# Antibody Fv mutations against a UbiC transcription regulator-associated protein

The target is a UbiC transcription regulator-associated domain-containing protein from Candidatus Rokubacteria bacterium.

Target sequence: MNRQYYALTSQNPQLLGWRIVGLGVTAAEAERVAIATLPPLRADDLFAQTDHRNLRIVSRTEARRRYGITDHVVTSYYETDADRFLGDHQEA

Starting Fv, numbered sequentially along each chain: VH: QVQLQQSAAELARPGASVKMSCKASGYTFTGFAMHWIKQRPGQGLEWIGYILPIYDDAEYNQKFRDKTTLTADKSSSTAYMQLSSLTSEDSAVYYCARQYTPDLAFAYWGQGTLVTVSA VL: QAVVTQESALTTSPGETVTLTCRSSTGAVTTSDYPNWVQEKPDHLFTGLIGGTSNRVPGVPARFSGSLIGDKAALTITGAQTEDEAIYFCALDGADYSVFGGGTKLTVL

In silico complex, binder last:
Amino acid sequence: MNRQYYALTSQNPQLLGWRIVGLGVTAAEAERVAIATLPPLRADDLFAQTDHRNLRIVSRTEARRRYGITDHVVTSYYETDADRFLGDHQEA
Amino acid sequence: QVQLQQSAAELARPGASVKMSCKASGYTFTGFAMHWIKQRPGQGLEWIGYILPIYDDAEYNQKFRDKTTLTADKSSSTAYMQLSSLTSEDSAVYYCARQYTPDLAFAYWGQGTLVTVSA
Amino acid sequence: QAVVTQESALTTSPGETVTLTCRSSTGAVTTSDYPNWVQEKPDHLFTGLIGGTSNRVPGVPARFSGSLIGDKAALTITGAQTEDEAIYFCALDGADYSVFGGGTKLTVL
């Protein structure tokens, strides 16, 4: 496998977890793919603003360790909370 | 409220195996990594590894890879650690600790399970 | 693997500000080491305090803060209280493995 970096984002990490929006052999490649995948930044598009603000570029090892993203993870989808890794600010 | 309830103390002979549990409540068990940490009497802490309960998928500190097996049972919200081929060096208190965010690996701790290995 | 070094013991008084430090044998501690701080009180009562350098665990009092000072991670207790008497562990949470320091025994007199 030649891809070593993940670009991750989320609309709400506490509710939705993290999703993959880019992959690459380098961090720069993963970021370029993510920018091409995400909607363009616009002043009237709060969803695009949130995705760009939350964008993180991480190694494969870090994606697994901190974000629960492994070879088993299904990317870029909406699932029930019971089956989604929620490795962020979940508070009652 | 987040709670991690660990199983009772174990007394074992050298060469035996023990399996301890960490039962989670107050949160979505599959949503967070679970770490395991060893504390020998009067000493510091050693990181053993972690499990991703959603996939029953573990990673280990190389030092513990041949000693430990981490598993998770989603249906009971319980993480397990098995120690094999016990020696006196395995006498310690063992903790489970839950990740909270990508930044907060050791946010919530169980009460510990004491393992005593005695000839 | 890295060795993480902390002061073995510190003494402070109620109301004083005290800073505990965490040094890595491999170089300066940065945000990419994701420093975590954990408190141990008597009878093996462990509580996470801080991770990712400065992010508090929910419910941790605001008097606990984390930072980088020079080449070390630091835990600062602003206005120490008698119940803050405990052992404080630093951990550097690397992508491949985590390493704990030896712990600092904080005495509040």
């Amino acid at each position: 496998m030649n891809r070593q970096y993940y670009a991750l984002t989320s609309q709400n990490p506490q509710l939705l977890g993290w999703r993959i929006v880019g992959l690459g052999v380098t961090a720069a490649e993963a970021e370029r793919v993510a920018i091409a995948t995400l909607p363009p930044l616009r002043a009237d598009d709060l969803f695009a603003q949130t995705d760009h603000r939350n964008l993180r570029i991480v190694s494969r090892t870090e994606a697994r360790r901190r974000y629960g993203i492994t070879d088993h993870v299904v990317t870029s989808y909406y699932e029930t909370d019971a089956d989604r890794f929620l490795g962020d600010h979940q508070e009652a | 409220q987040v709670q991690l309830q660990q199983s009772a103390a174990e007394l074992a002979r050298p060469g035996a195996s023990v399996k301890m549990s960490c039962k989670a409540s107050g949160y979505t068990f599959t949503g967070f990594a679970m770490h395991w940490i060893k504390q020998r009497p009067g000493q510091g802490l050693e990181w053993i590894g972690y499990i991703l309960p959603i996939y029953d998928d573990a990673e280990y500190n190389q030092k513990f890879r041949d000693k430990t097996t981490l598993t998770a049972d989603k249906s009971s919200s319980t993480a397990y650690m098995q120690l094999s081929s016990l020696t006196s060096e395995d006498s310690a208190v063992y903790y489970c600790a839950r990740q909270y965010t990508p930044d907060l690996a050791f946010a919530y701790w169980g009460q510990g399970t004491l393992v005593t290995v005695s000839a | 693997q890295a060795v993480v070094t902390q002061e073995s013991a510190l003494t402070t008084s109620p109301g004083e500000t005290v800073t505990l430090t965490c040094r890595s044998s491999t170089g300066a501690v940065t945000t990419s080491d994701y420093p975590n701080w954990v408190q141990e009180k008597p009878d093996h009562l462990f509580t996470g305090l801080i991770g990712g350098t400065s992010n508090r665990v929910p419910g941790v009092p605001a008097r606990f803060s984390g930072s980088l000072i020079g080449d070390k991670a630091a835990l600062t207790i602003t206005g120490a209280q008698t119940e803050d008497e405990a052992i404080y562990f630093c951990a550097l949470d690397g992508a491949d493995y985590s390493v704990f320091g030896g712990g600092t025994k904080l005495t509040v007199l």

Every structure and binding effect described here is a computed prediction, not a measurement.

## CDR-H2 and the target's R65–G68 backbone

Round 1 makes heavy L52Y in CDR-H2, where the leucine rests against target G68. Predicted affinity rises, and the variant becomes the working design. The tyrosine hydrogen bonds to the backbone of target R65, R66 and G68 and packs against R65 and G68. Its longer reach and hydroxyl probably suit this exposed backbone, to which leucine's side chain cannot hydrogen bond. The pose also shifts: heavy F32 and Y100 meet target Q14, while hydrogen bonds from heavy Y50 to target R64 and light Y34 to target E62 are lost.

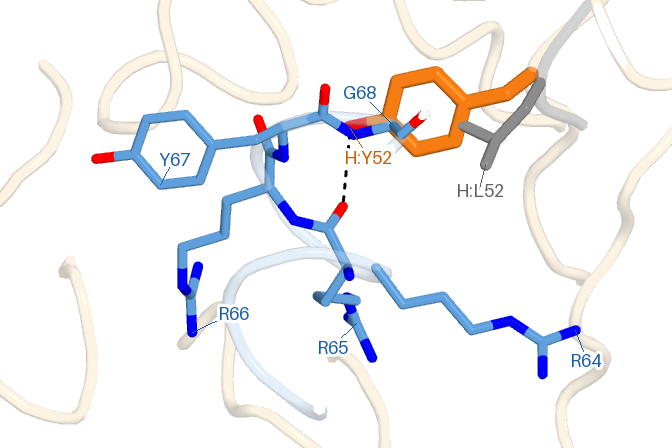
Heavy L52Y near target R64–G68, with the old binder laid onto the new pose, the old side chain gray, the new one orange and target residues blue. Each close-up shows one of several predicted models, with close polar atoms joined by dashes; the text counts only contacts that most of the models share.

Round 2 tries heavy D56N, at a CDR-H2 position with no steady target contact. The mutation is computed to be favorable and is carried forward. The asparagine makes no steady contact either, but neighboring heavy D57 gains a hydrogen bond to target T70. The effect seems indirect: removing one of two adjacent negative charges may help the loop settle.

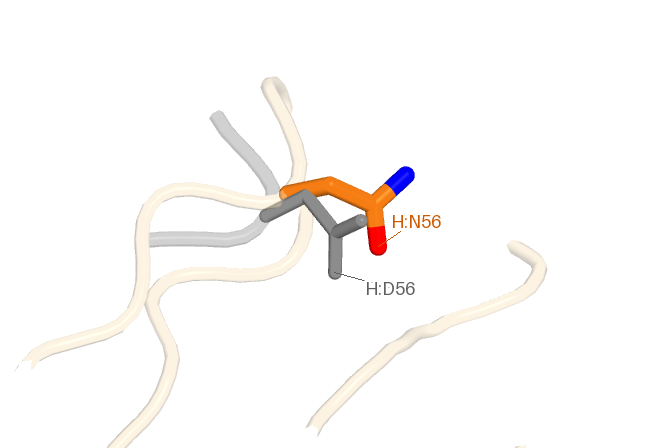
Heavy D56N, with no target residue near enough to draw.

Round 3 combines heavy Y52L + light G94S. The tyrosine bonds to the target's R65–G68 backbone, and the CDR-L3 glycine uses its own backbone to bond to target R65. The modelled interaction gets much weaker. Light S94 keeps that bond, whereas heavy L52 only packs against target R64 and G68. The pose shifts, breaking the heavy D57 bond to target T70. Losing the tyrosine's hydrogen bonds is a likely cause, though this round cannot separate the two mutations.

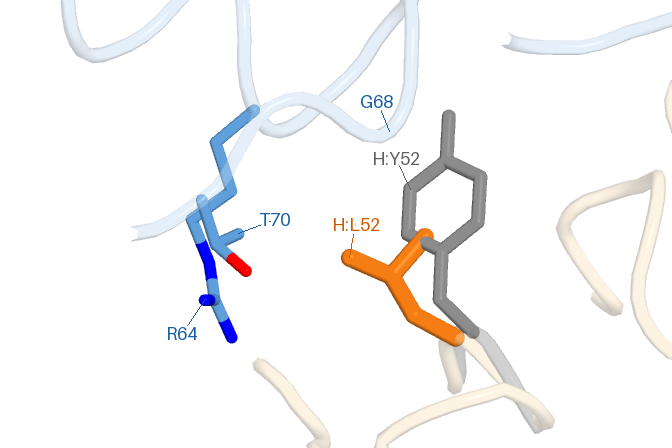
Heavy Y52L near target R64, G68 and T70, with the old binder laid onto the new pose.

## Around the target's arginines and H72–V73

Round 4 pairs heavy Y50D + P102S. Y50, in CDR-H2, lies against target R65, and P102, in CDR-H3, against target W18, R66 and Y67. Predicted affinity falls sharply. No reliable pose emerges, so new contacts cannot be read. Both mutations replace a ring with a small polar group, and either could be responsible.

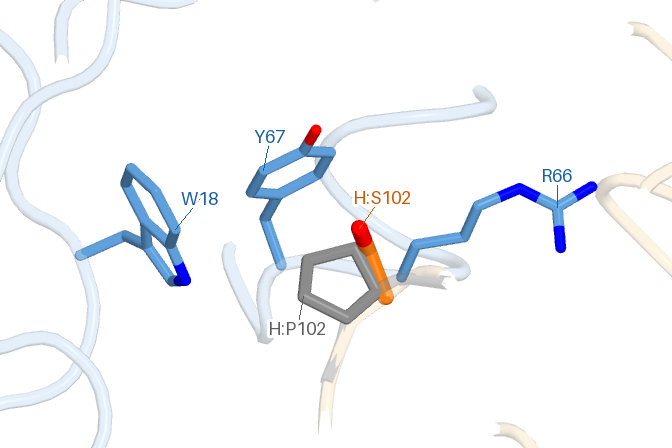
Heavy P102S laid onto the earlier pose, near target W18, R66 and Y67.

Round 5 changes heavy Y50 alone, with Y50T replacing the ring that meets target R65. This is computed to be strongly unfavorable, and the complex again cannot be placed with confidence. An aromatic face makes a good partner for arginine's flat, charged end, and threonine is probably too small to stand in for it.

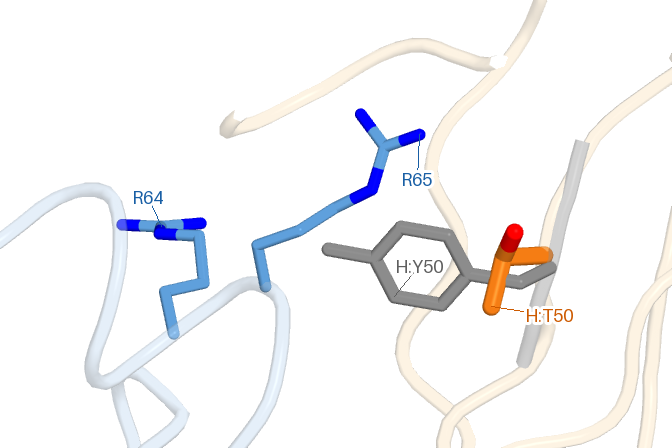
Heavy Y50T laid onto the earlier pose, near target R64 and R65.

Round 6 tests heavy Y55L in CDR-H2, where the tyrosine covers target H72 and V73. The modelled interaction weakens. Leucine only grazes target G68, T70, H72 and V73, which suggests that this helical patch needs more than hydrophobicity, perhaps tyrosine's length and flat surface.

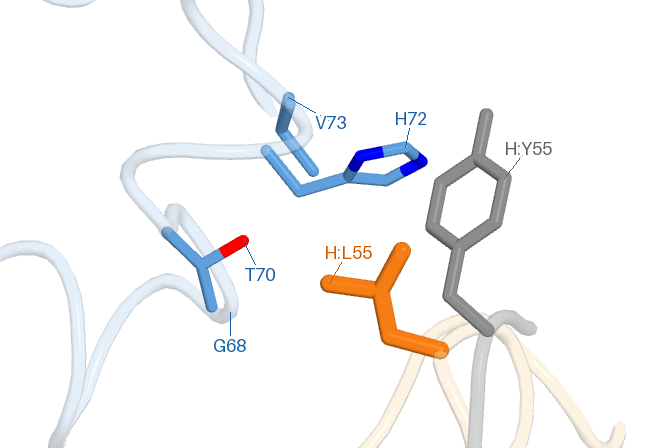
Heavy Y55L near target G68, T70, H72 and V73.

Round 7 introduces light Y34S, replacing a CDR-L1 tyrosine that packs against target R66. Predicted affinity falls. Serine hardly reaches the arginine, and although light S32 gains a backbone hydrogen bond to R66, light A95 loses its bond to target R65. Like its neighbor, R66 appears to benefit from a large ring beside it.

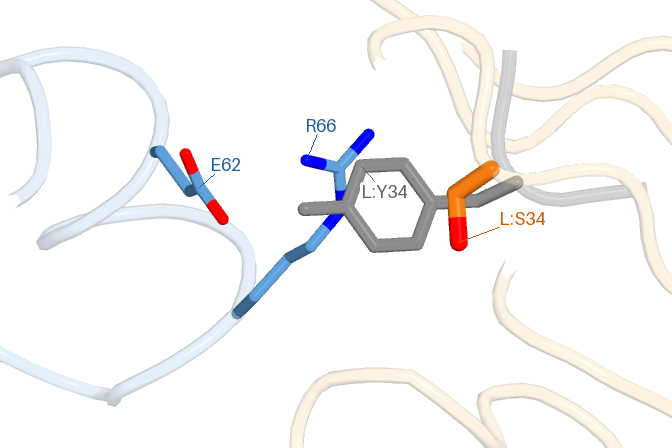
Light Y34S near target E62 and R66.

Round 8 makes heavy R98P + P102G in CDR-H3. The arginine has no steady target contact, while the proline sits against target W18, R66 and Y67. The pair is computed to be highly unfavorable, leaving no trustworthy pose. Proline at 98 could distort the base of the loop, and glycine at 102 gives up both packing and rigidity, but their shares of the loss are unknown.

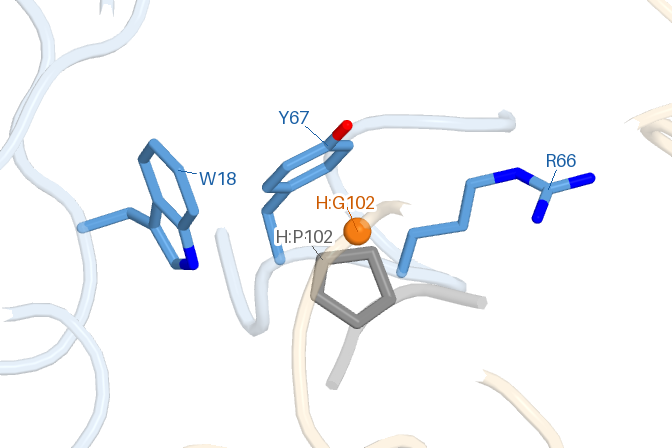
Heavy P102G near target W18, R66 and Y67.

Round 9 joins heavy Y55F + D57S in CDR-H2. Y55 contacts target H72 and V73, and D57 packs against and hydrogen bonds to target T70. The modelled interaction gets weaker. Phenylalanine only brushes V73, serine scarcely meets T70, and heavy Y52 loses its bond to the backbone of target G68, though it gains packing on Y67. The missing hydroxyl, the missing carboxylate or both may loosen the loop's fit.

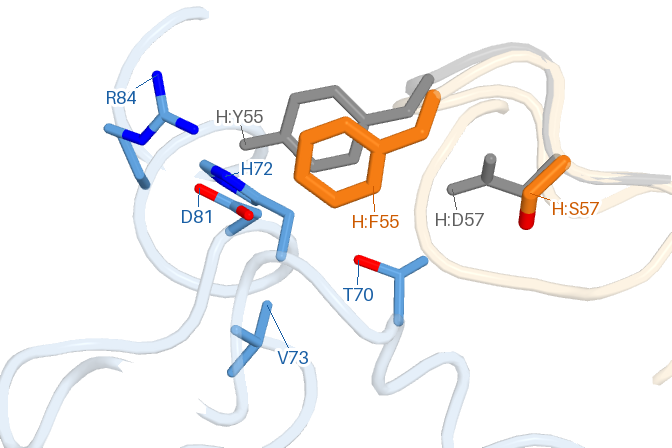
Heavy Y55F + D57S near target T70, H72, V73, D81 and R84, with the old binder laid onto the new pose.

Round 10 tries heavy Q99G + light Y34G. The CDR-H3 glutamine hydrogen bonds to the backbone of target R66, and the tyrosine packs against the same residue. Predicted affinity drops steeply, and the binding pose becomes uncertain. Removing two partners of R66 at once plausibly explains this, but the glutamine's own contribution is not isolated.

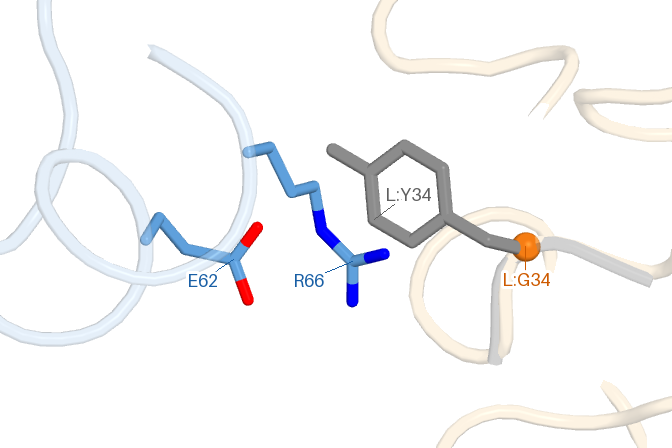
Light Y34G laid onto the earlier pose, near target E62 and R66.

Round 11 puts heavy Y50R in place of the tyrosine alongside target R65. The modelled interaction becomes far weaker, with no dependable pose. An arginine here may be repelled by target R64 and R65. However, neutral threonine and the aspartate-containing pair also lose the pose, so the missing aromatic ring is the likelier common explanation.

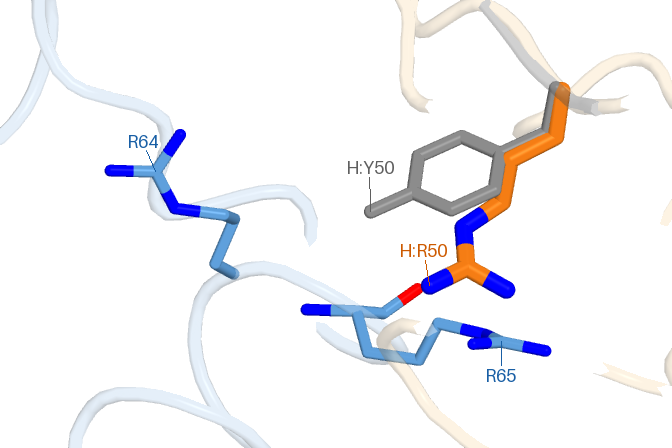
Heavy Y50R laid onto the earlier pose, near target R64 and R65.

Round 12 makes heavy D57A, removing the carboxylate that bonds to target T70. The mutation is computed to be unfavorable. Alanine still packs against T70 but cannot accept a side-chain hydrogen bond, so the polar interaction seems to matter beyond simple contact.

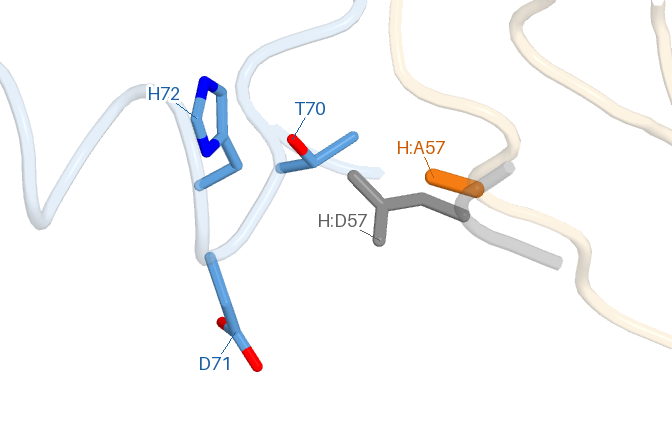
Heavy D57A near target T70, D71 and H72.

## The Q14 side and CDR-L3

Round 13 combines heavy G31N + I54L, in CDR-H1 and CDR-H2 respectively. Neither old residue has a steady target contact in the working design. Predicted affinity rises, and both mutations are kept. N31 lightly touches target L16 and G17, and L54 just reaches target V73. Elsewhere, heavy T28 gains a hydrogen bond to the backbone of target L15 and heavy D57 packs against target H72, while light A95 loses its backbone bond to target R65. The benefit may come from better seating of the two loops, and neither mutation can be credited alone.

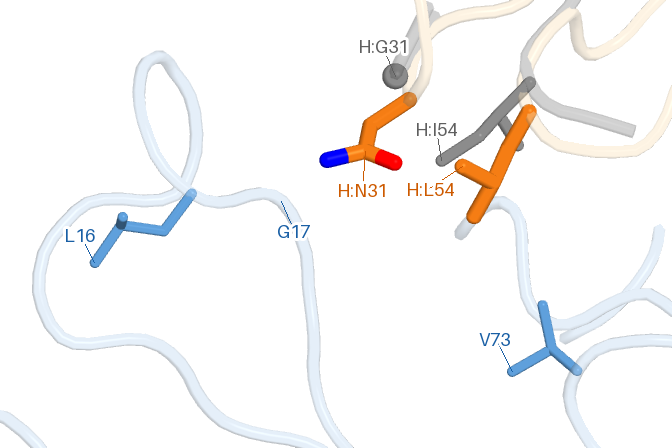
Heavy G31N + I54L near target L16, G17 and V73.

Round 14 tests heavy F32H + Y100R, in CDR-H1 and CDR-H3. Both old rings pack against target Q14, and Y100 also makes a backbone hydrogen bond with it. The modelled interaction weakens greatly. The pose shifts, with heavy R100 and R98 forming salt bridges to target E91 and H32 only skimming it. Heavy Y55 gains a bond to target S76, but the contacts of heavy T28, Y52 and P102 with target L15, R65 and W18, respectively, are disrupted. Charge pairs near the target's C-terminus apparently do not repay the lost packing.

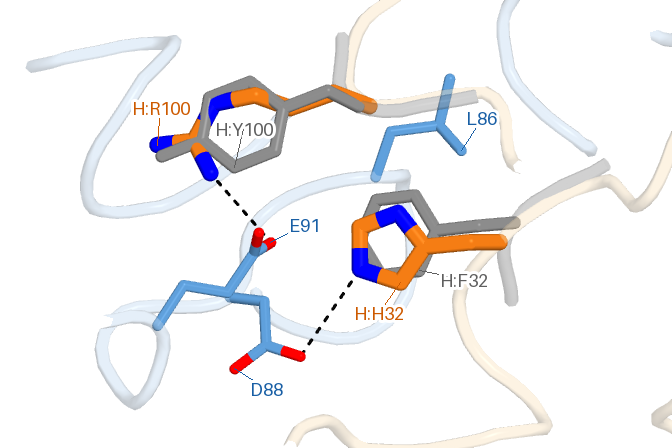
Heavy F32H + Y100R near target L86, D88 and E91, with the old binder laid onto the new pose.

Round 15 introduces light A95D in CDR-L3, where alanine makes only glancing contact with target T61, R65 and R66. Predicted affinity is essentially unchanged, and the working design keeps alanine. The aspartate packs against T61 and forms a salt bridge with R66, so the contacts alone do not explain the result. R66 already pairs with light D93, and a second carboxylate may gain little after shedding its water.

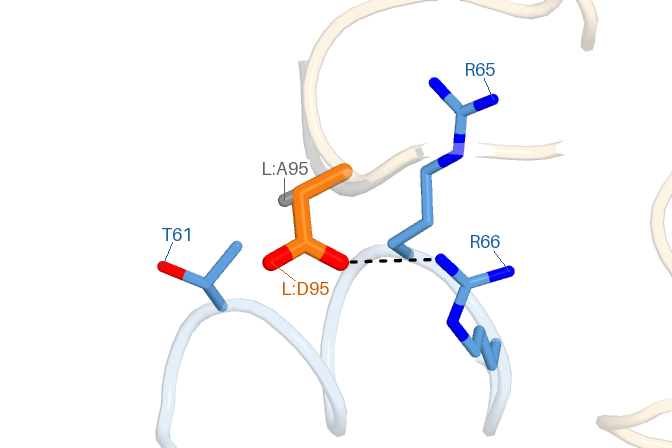
Light A95D near target T61, R65 and R66.

## CDR-H2 along G68–H72

Round 16 makes heavy D57L, at an aspartate that now packs against and hydrogen bonds to both target T70 and H72. The mutation is computed to be strongly unfavorable. Leucine keeps only the packing on T70. Light A95 regains its bond to target R65, but light Y34 loses one to target E62, present in this working design. As with alanine, a nonpolar side chain seems unable to replace the carboxylate's hydrogen bonds.

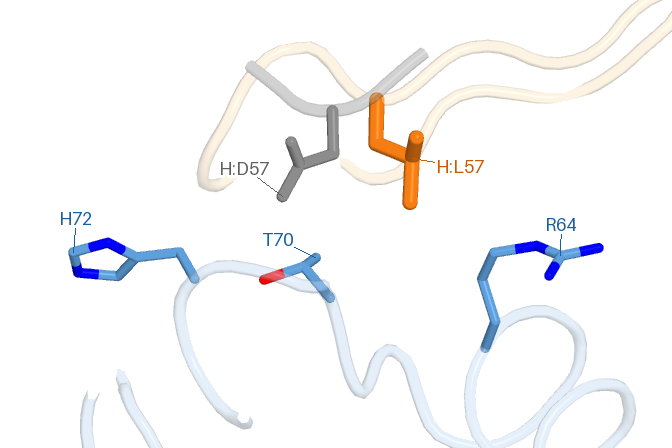
Heavy D57L near target R64, T70 and H72.

Round 17 tries heavy Y52L by itself. The tyrosine bonds to the backbone of target R65 and G68 and packs against R65, G68 and T70. Predicted affinity falls a long way. Leucine contacts target R64 and G68, and the pose shifts: heavy D57 leaves T70 for a salt bridge with R64, heavy Y55 loses target V73, and heavy T28 loses target L15. This mutation alone could thus account for the loss in round 3, and the tyrosine appears to set the position of the surrounding interface.

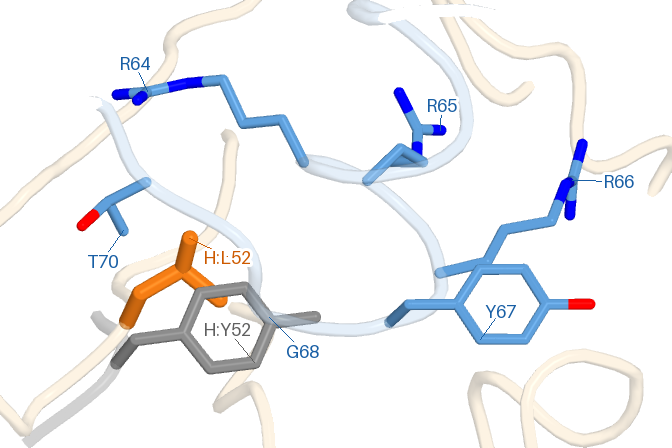
Heavy Y52L near target R64–G68 and T70, with the old binder laid onto the new pose.

Round 18 tests heavy Y52M against the same tyrosine contacts with target R65, G68 and T70. The modelled interaction is much weaker. Methionine packs only against G68, and heavy D57 loses its packing on target H72. A long, flexible side chain apparently cannot substitute for a ring that carries a hydroxyl to the target's backbone.

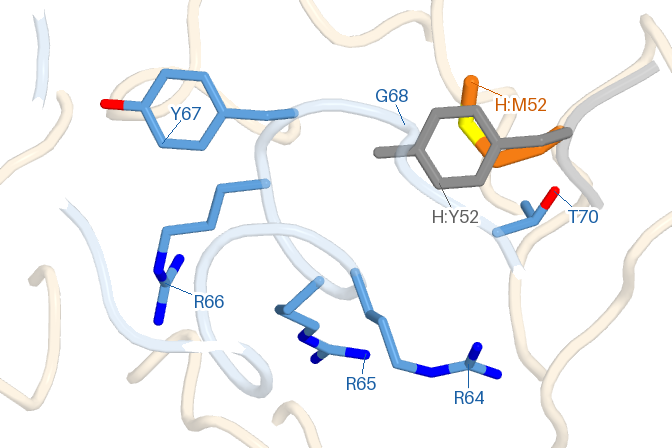
Heavy Y52M near target R64–G68 and T70.

## What the target wants

The best design is the working design from round 13, carrying heavy G31N + L52Y + I54L + D56N with the light chain unchanged. Its predicted affinity is far higher than that of the starting Fv, and its interface is modelled with confidence.

Best design: VH: QVQLQQSAAELARPGASVKMSCKASGYTFTNFAMHWIKQRPGQGLEWIGYIYPLYNDAEYNQKFRDKTTLTADKSSSTAYMQLSSLTSEDSAVYYCARQYTPDLAFAYWGQGTLVTVSA VL: QAVVTQESALTTSPGETVTLTCRSSTGAVTTSDYPNWVQEKPDHLFTGLIGGTSNRVPGVPARFSGSLIGDKAALTITGAQTEDEAIYFCALDGADYSVFGGGTKLTVL

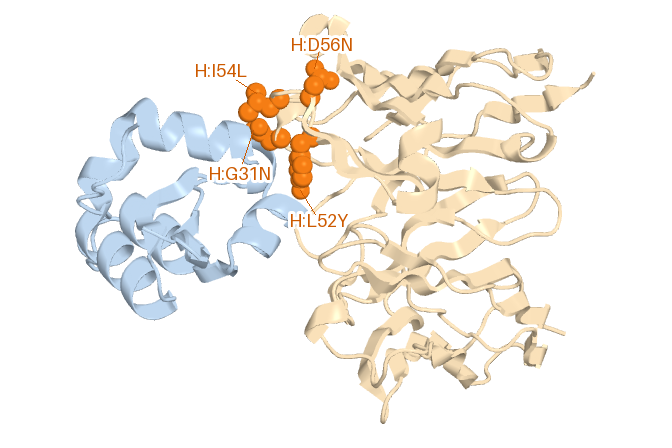
The whole final complex, with the target pale blue, the binder pale orange and side chains that differ from the start as orange spheres.

The predictions favor an interface centered on target R65 and R66, with aromatic rings against their side chains and hydrogen bonds to the nearby backbone. Heavy Y50 and light Y34 supply rings, and heavy Y52 supplies both a ring and a hydroxyl. Single mutations support tyrosine at all three positions. Light D93 pairs with both arginines, light G94 and S98 bond to R65, and heavy E59 pairs with target R64, though none of these is tested alone.

Along target T70–V73, the models prefer aspartate at heavy 57 for hydrogen bonding and tyrosine at heavy 55 for packing. Next door, neutral asparagine at heavy 56 is preferred to aspartate despite making no steady contact. Heavy Q99 and P102 at target R66, and heavy F32 and Y100 at target Q14, also look worth keeping, although that evidence comes only from paired mutations.

The predictions argue against swapping the interface tyrosines for small or aliphatic residues, making heavy 57 nonpolar, or placing arginine at heavy 50. They also give little reason to chase extra salt bridges: the one added at target R66 brings no computed gain, and those to target E91 come with a shifted pose and much lower predicted affinity.